# Minibinder variants against A-type ATP synthase subunit D

The target is A-type ATP synthase subunit D from Desulfurococcus sp.

Target sequence: MAELLNVKPTRMELLNLKRRIQLAKKGHKLLKDKQDALVMEFFTIYDEALQLRRELNLKMKEAFEALQMAEIDVGTLRLKEISLSVKPNREVEIRKRNVMAVPVPLIEAESFKRNAGERGYAFVSSSAKVDLVAEKFEEVLDLAVRLAEVEETLKRLAREIEVTKRRVNALEYIIIPRMEATVKFIKQRLDEMERENFFRLKRVKALIEARGGS

Starting binder: SSDGDRGIALVAEDYGMQLIDAERRGDPDHAEQLRFAIRFLAQAGSPELRRRAEDFLRDPTPDNLRRLYGEDSMEDAEDIRRVASETRRH

The two are predicted to dock like this:
């Protein structure tokens, strides 16, 4: 619903309002261009996330298959003992970067890969298959952390897209139509005032001619 | 650290759902393999993540799985999917 702005019906205010409309249309185009750029970046990163998810799923399958082979070698009880002996890995450092002026996480971490001695289970295992299992799961961890970063970026871009869309819609469906309706109203009011002045002048002229001094 | 935990928890979710299923089916060998995977992954996380993982492994229920990977992470994934579907130009 287009409500009228509260402006005086003068020729100057009409010109000012027309200028404001042109400025608002430029702002609308700028926001629409930003929206389009954000959407393009969102889908570029979204496609990367889908590919990364597929890669992660394959690595999870490979890691699990390696685990099954190691279980044949060392047995279920020994595998449980190894799982309880694994030392905590390094914590992940998180920093921020900007994508289209949106702050997003940048994870700066060394790889989760370790030598067998760093993993803690060396005293309970001598199987090369267990070492392979650990290596595969550390690769899974590297991919998982990278995926978390990408998904957080998508979340933040999604929020910015929604904010920008609301601003575009407000200009398109509320603000600009309100100004255009007001221009139409002021033009009609100015035309009415001009017609009233014309009749007033015509009546005065008729009165002057009737007295004509003649 | 909570963002890093989220990534690790997403991987552990898949194995966690399989663990619940393996226990329902009565497949103890498969269940122990899944416990190994979850325990190994949790070692890379914060002490809080490790504690939640051990709680889940002790009692593998859907509620404890949701506690492991967080309700906020599921809402975030749904938000991303919604924006992708609503803004697809094709």
């Amino acid at each position: 619903m287009a409500e009228l702005l509260n402006v005086k019906p003068t020729r100057m205010e009409l010109l000012n309002l027309k200028r404001r409309i042109q400025l608002a249309k430029k702002g609308h185009k700028l926001l629409k261009d930003k929206q389009d750029a954000l959407v393009m970046e969102f889908f570029t990163i979204y496609d990367e996330a889908l590919q990364l998810r597929r890669e992660l799923n394959l690595k999870m399958k490979e890691a699990f298959e390696a685990l099954q082979m190691a279980e044949i070698d060392v047995g279920t009880l020994r595998l449980k003992e190894i799982s309880l002996s694994v030392k905590p890995n390094r914590e992940v450092e998180i920093r921020k970067r900007n994508v289209m002026a949106v702050p997003v996480p940048l994870i700066e971490a060394e790889s989760f890969k370790r030598n067998a001695g760093e993993r803690g289970y060396a005293f309970v295992s001598s199987s090369a298959k267990v070492d392979l299992v650990a290596e595969k799961f550390e690769e899974v961890l590297d991919l998982a952390v990278r995926l978390a970063e990408v998904e957080e970026t998508l979340k933040r871009l999604a929020r910015e897209i929604e904010v920008t869309k609301r601003r575009v819609n407000a200009l398109e469906y509320i603000i600009i139509p309100r100004m255009e309706a007001t221009v139409k109203f002021i033009k009609q009011r100015l035309d009415e005032m001009e017609r009233e002045n014309f009749f007033r002048l015509k009546r005065v002229k008729a009165l002057i001619e009737a007295r004509g001094g003649s | 650290s909570s963002d890093g935990d989220r990534g690790i928890a997403l991987v552990a979710e898949d194995y966690g759902m399989q663990l619940i299923d393996a226990e329902r089916r009565g497949d103890p060998d498969h269940a122990e393999q899944l416990r190994f995977a979850i325990r190994f992954l949790a070692q890379a996380g914060s002490p809080e993540l490790r504690r939640r993982a051990e709680d889940f492994l002790r009692d593998p229920t859907p509620d404890n799985l949701r506690r492991l990977y967080g309700e906020d992470s599921m809402e975030d994934a749904e938000d991303i999917r919604r924006v992708a579907s609503e803004t697809r130009r094709h």

All structures and mutation effects described here come from computational prediction, not measurement.

## Step 1: D76Y and R89L

What do D76Y and R89L do to predicted affinity? They lower it, so the starting design remains the parent, the best design so far. In binder helix 5, Y76 trades a salt bridge with target K155 for packing against K155 and R159. Position 89 hardly reaches the target in either form. Neither mutation can be blamed alone.

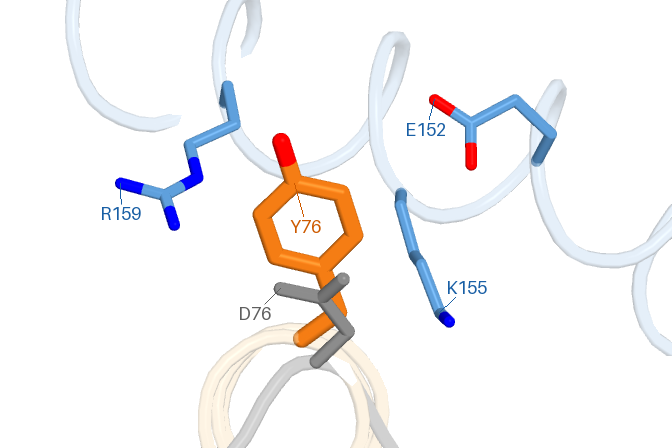
D76Y beside target E152, K155 and R159, with the old side chain gray, the new one orange and target residues blue. Only one of the repeated predictions is pictured each time, with dashes for its possible hydrogen bonds; the text follows the consensus of the predictions, so the two can differ.

## Step 2: R88W

True or false: the R88W variant and the parent are predicted to bind about equally? True, and the parent stays. Arginine and tryptophan both rest against target F43, so the larger ring appears to add little.

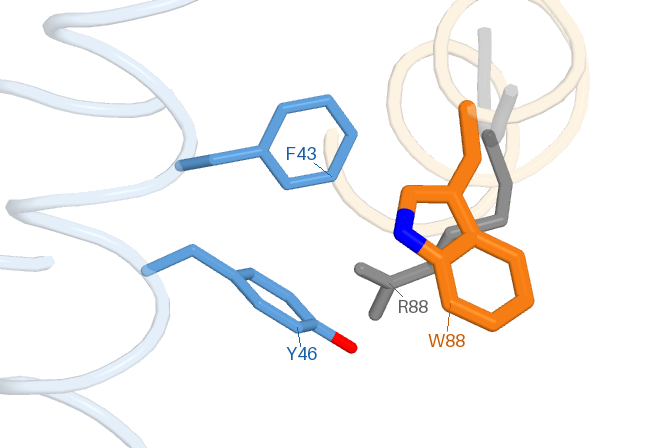
R88W near target F43 and Y46.

## Step 3: T87Y

Does T87Y weaken or strengthen modelled binding? Neither, and it is set aside. Threonine touches target F43, while tyrosine also reaches V39 and I161 and hydrogen-bonds to Q35. Binder R6 loses its salt bridge to target E152, possibly offsetting those gains.

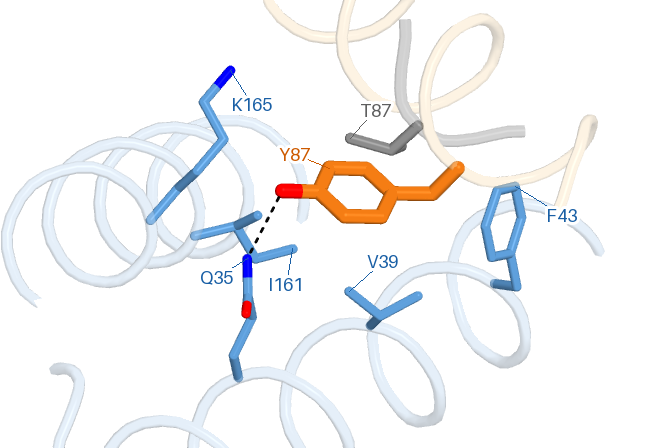
T87Y among target Q35, V39, F43 and I161.

## Step 4: Y15W, Q33M and R82K

Do Y15W, Q33M and R82K hurt predicted binding? Yes, slightly, so the parent stands. W15 and M33 preserve packing but give up hydrogen bonds, the first to the target's M60 backbone and the second to its Q68 and E71. K82 loses arginine's salt bridge to target E162. These polar losses may share the cost.

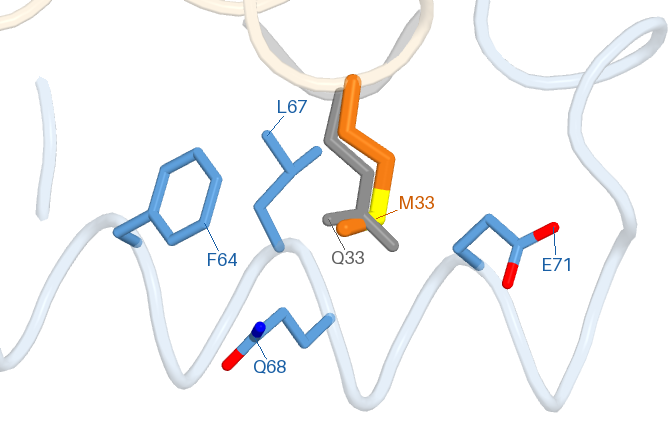
Q33M beside target F64, Q68 and E71.

## Step 5: L34V, A37L and R50V

Are L34V, A37L and R50V predicted to strengthen or weaken binding? They weaken it greatly and are dropped. In the parent's helix 2, L34 meets target F64 and A37 meets target F137, while R50 in helix 3 only grazes target P88. Leucine at 37 might crowd a snug interface, but the variant cannot be placed reliably enough to tell.

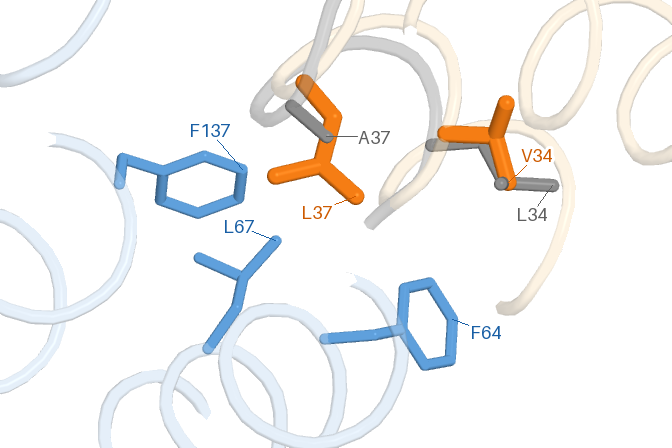
A37L and L34V with target F64, L67 and F137.

## Step 6: D76K and R82N

How do D76K and R82N change computed affinity? They leave it about the same, and neither is kept. The charge reversal at 76 switches its salt bridge from target K155 to E152, while N82 lets go of target E162. Having both charges nearby may let this target patch accept either partner.

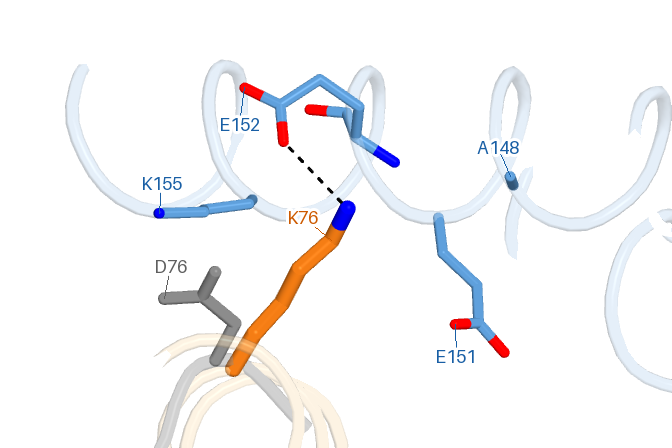
D76K near target E151, E152 and K155.

## Step 7: V11L, Q43L and R89F

Is it true that the V11L, Q43L and R89F variant matches the parent in predicted binding? No, it does worse and is discarded. L11 reaches target L147 but loses M60 and V140, and binder D14 and Y15 also lose interactions with M60. L43 adds target P88, and F89 finds no lasting partner. Extra bulk at 11 may displace helix 1, though that mutation is not tested alone.

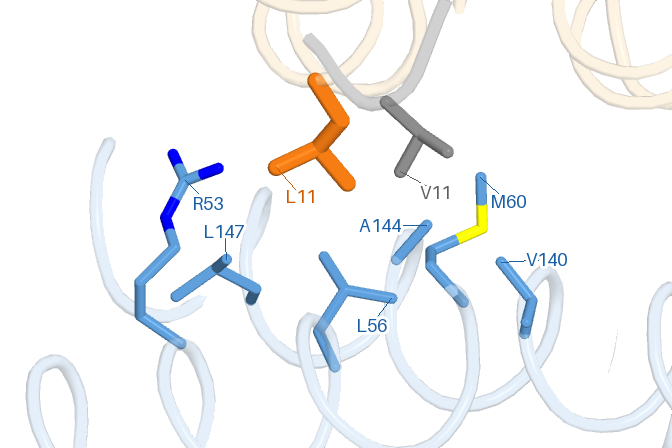
V11L among target L56, M60, V140, A144 and L147.

## Step 8: R88V

Does R88V weaken or strengthen expected binding? Neither, so the parent is unchanged. Valine touches target F43 just as arginine and tryptophan do, suggesting that this position is indifferent to size and charge.

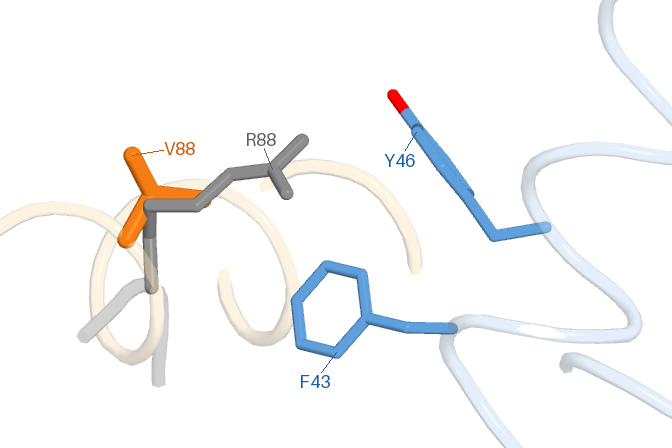
R88V near target F43 and Y46.

## Step 9: G7F, F40T and V83Q

Do G7F, F40T and V83Q hurt modelled binding? Yes, severely, and all are rejected. No dependable bound structure emerges, so only the parent offers clues. There, F40 lies against target V86, A134, F137 and E138, and V83 against target F42, A158 and E162. Removing the ring, making 83 polar or crowding target A144 and A148 from position 7 could each contribute.

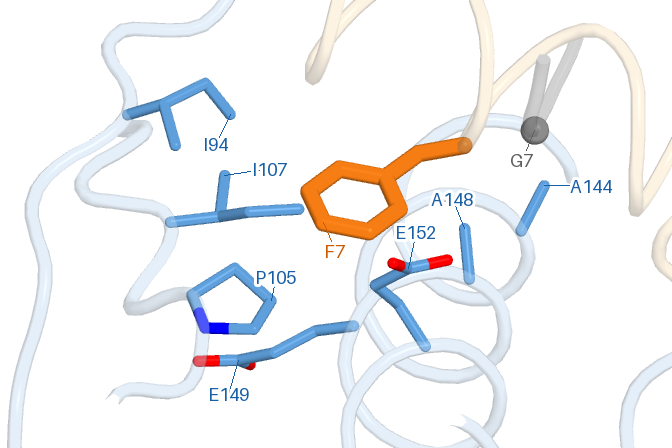
G7F with target residues including I94, A144 and A148.

## Step 10: A44Y

Is A44Y predicted to strengthen or weaken binding? It is predicted to strengthen it, and this variant becomes the parent. In helix 2, alanine touches target F112 and L141. Tyrosine gives up F112, keeps L141, and adds packing and a hydrogen bond with target E138. A ring with a polar tip seems suited to this mixed hydrophobic and acidic surface.

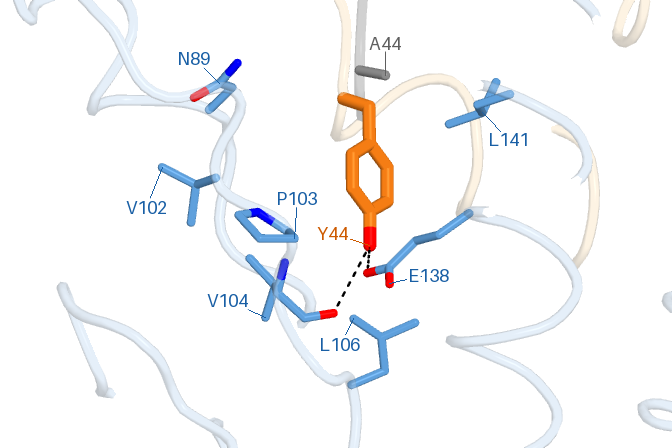
A44Y with target residues including P103, E138 and L141.

## Step 11: D72E

What does D72E do to predicted affinity? It leaves it essentially unchanged and is not kept. Neither acid makes lasting contact with the target from this spot in helix 5, which probably explains the indifference.

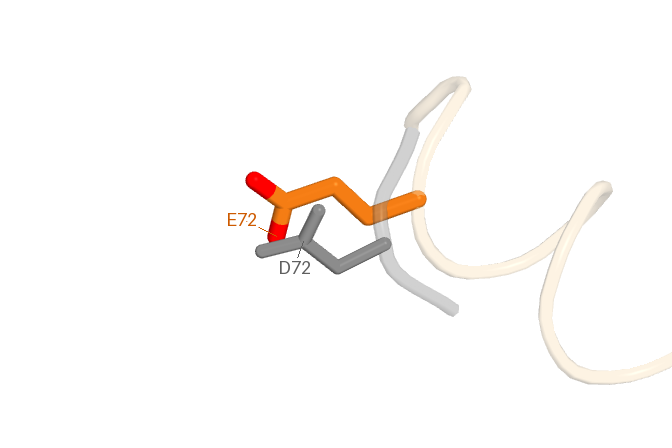
D72E, with no target residue close enough to draw.

## Step 12: F36I and E86Y

True or false: F36I with E86Y leaves computed binding level with the parent's? False; it is slightly better, and both carry forward. I36 retains target L67 and L79 while exchanging S83 for K80. Y86 removes a negative charge beside target E162 and leans on K165. Relief of repulsion is plausible, but the two effects cannot be separated.

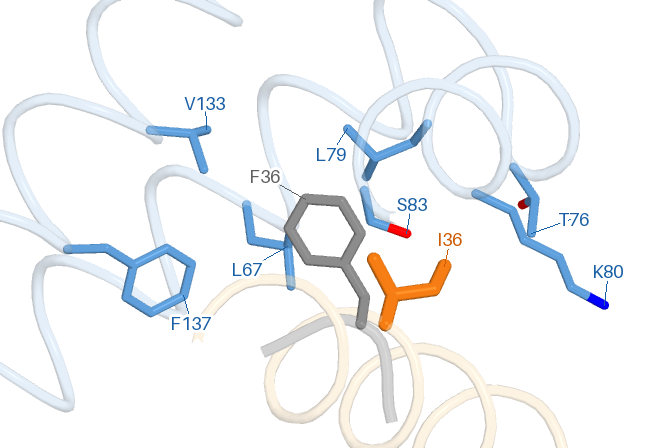
F36I among target L67, L79, K80 and S83.

## Step 13: Q43Y and I80Y

Do Q43Y and I80Y weaken or strengthen predicted binding? They weaken it, so the parent stays. Y43 keeps target V86 and gains backbone hydrogen bonds with G120, Y121 and A122. Y80 meets the same target residues as isoleucine: F42, Y46 and L154. Binder F40, however, loses target V86 and A134, so the new contacts may come at the expense of central packing.

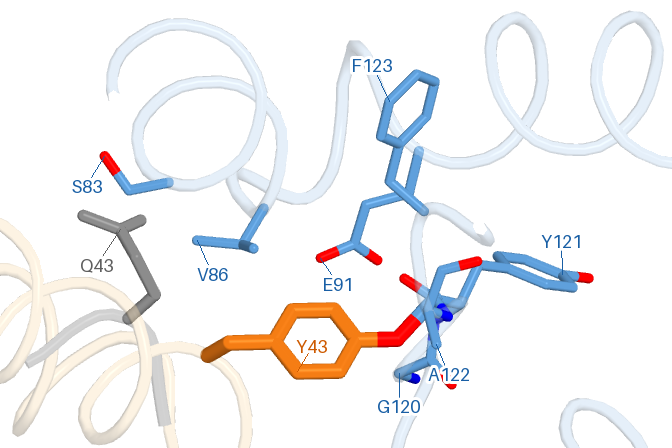
Q43Y beside target V86, E91, G120, Y121 and A122.

## Step 14: G4L, D79E and V83I

Do G4L, D79E and V83I hurt expected binding? No, it holds about steady, and none is adopted. L4 reaches target I94 and F112, which glycine does not. Meanwhile E79 sits near the like-charged target E162, and I83 loses valine's packing with target I161 and E162. Gains and losses may cancel.

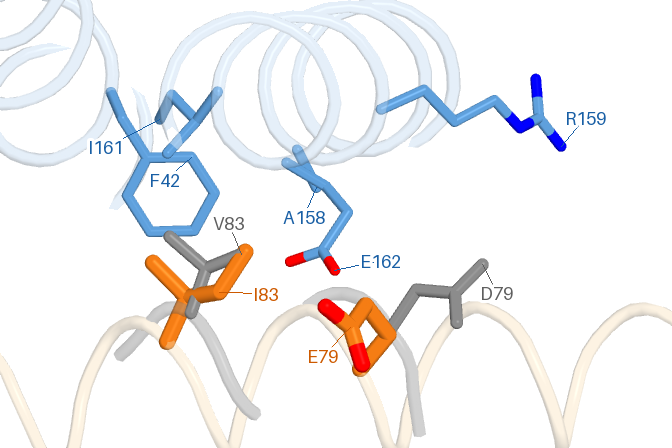
V83I and D79E near target F42, A158, I161 and E162.

## Step 15: R39H, D76T and T87Y

Are R39H, D76T and T87Y predicted to strengthen or weaken binding? They strengthen it in the model, and all three join the parent. H39 stays against target L84 without arginine's charge near K80, which now pairs with binder E32. T76 exchanges a salt bridge for packing on target E151 and K155. Y87 again reaches target Q35 and I161. Since T87Y alone is neutral in an earlier parent, the gain may depend on its companions or the changed background.

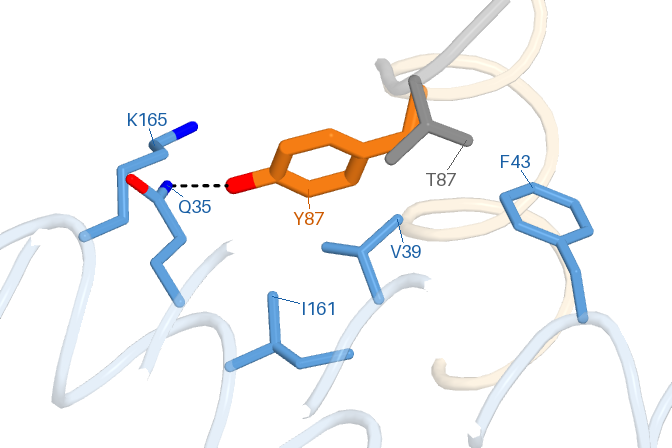
T87Y with target Q35, V39, F43 and I161.

## Step 16: R6N, G7L and H39V

What do R6N, G7L and H39V do to modelled affinity? They lower it slightly and are left behind. N6 loses arginine's salt bridge to target E151 and its contact with A148. L7 settles against target V92, V145 and A148, while V39 adds target S83. The losses at 6 may outweigh this added packing, though no mutation is isolated.

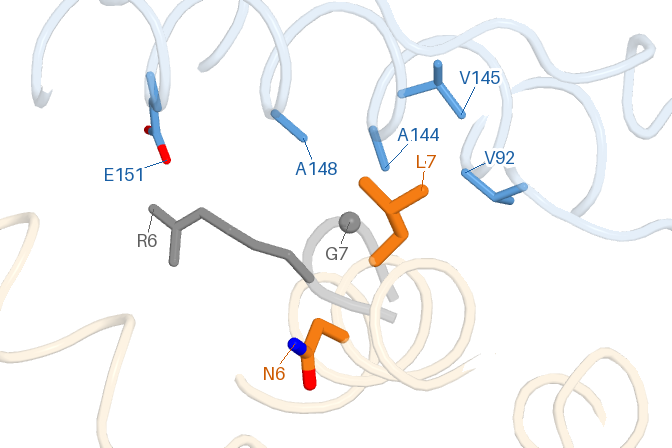
G7L and R6N near target V92, V145, A148 and E151.

## The resulting design

The best design comes from step 15 and carries F36I, R39H, A44Y, D76T, E86Y and T87Y. It is predicted to bind far better than the start.

Final binder: SSDGDRGIALVAEDYGMQLIDAERRGDPDHAEQLRIAIHFLAQYGSPELRRRAEDFLRDPTPDNLRRLYGEDSMETAEDIRRVASYYRRH

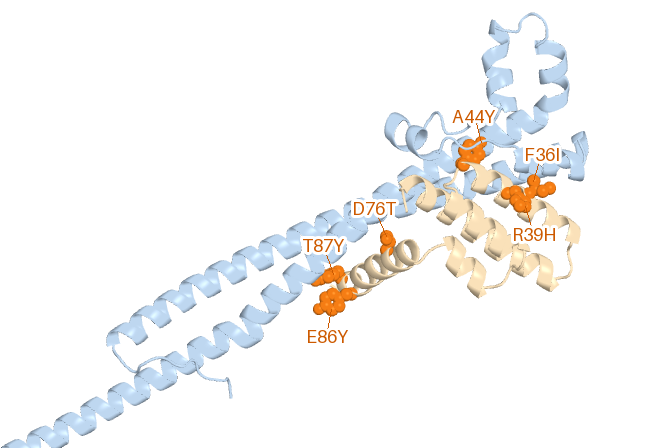
The final complex, with the target pale blue, the binder pale orange and side chains that differ from the start as orange spheres.

## What this target wants

The predictions favor hydrophobic contacts from three binder helices. In helix 1, V11 and Y15 cover target M60, with tyrosine also supplying a hydrogen bond. In helix 2, L34 and a small A37 meet target F64, aliphatic I36 meets L67 and L79, and F40 and L41 share target F137. Tyrosine at 44 is the only gain shown in isolation, although in the final model it lies against target V86, A101, P103 and L141 without the E138 hydrogen bond. In helix 5, I80, V83, A84 and Y87 cover the target patch around F42, F43, Y46 and I161.

Around this core, the favored design pairs binder R6 with target E151 and binder E32 with target K80, keeps Q33's hydrogen bonds, and removes like-charge pairings at 39 and 86. Binder positions 72 and 88 tolerate the substitutions tried.

The predictions argue most against combinations that enlarge binder A37 while shortening L34, or that replace F40 and V83 with polar residues while putting a ring at 7. Added bulk at 11, 43, 76 or 80 also appears in poorer variants, always alongside other mutations.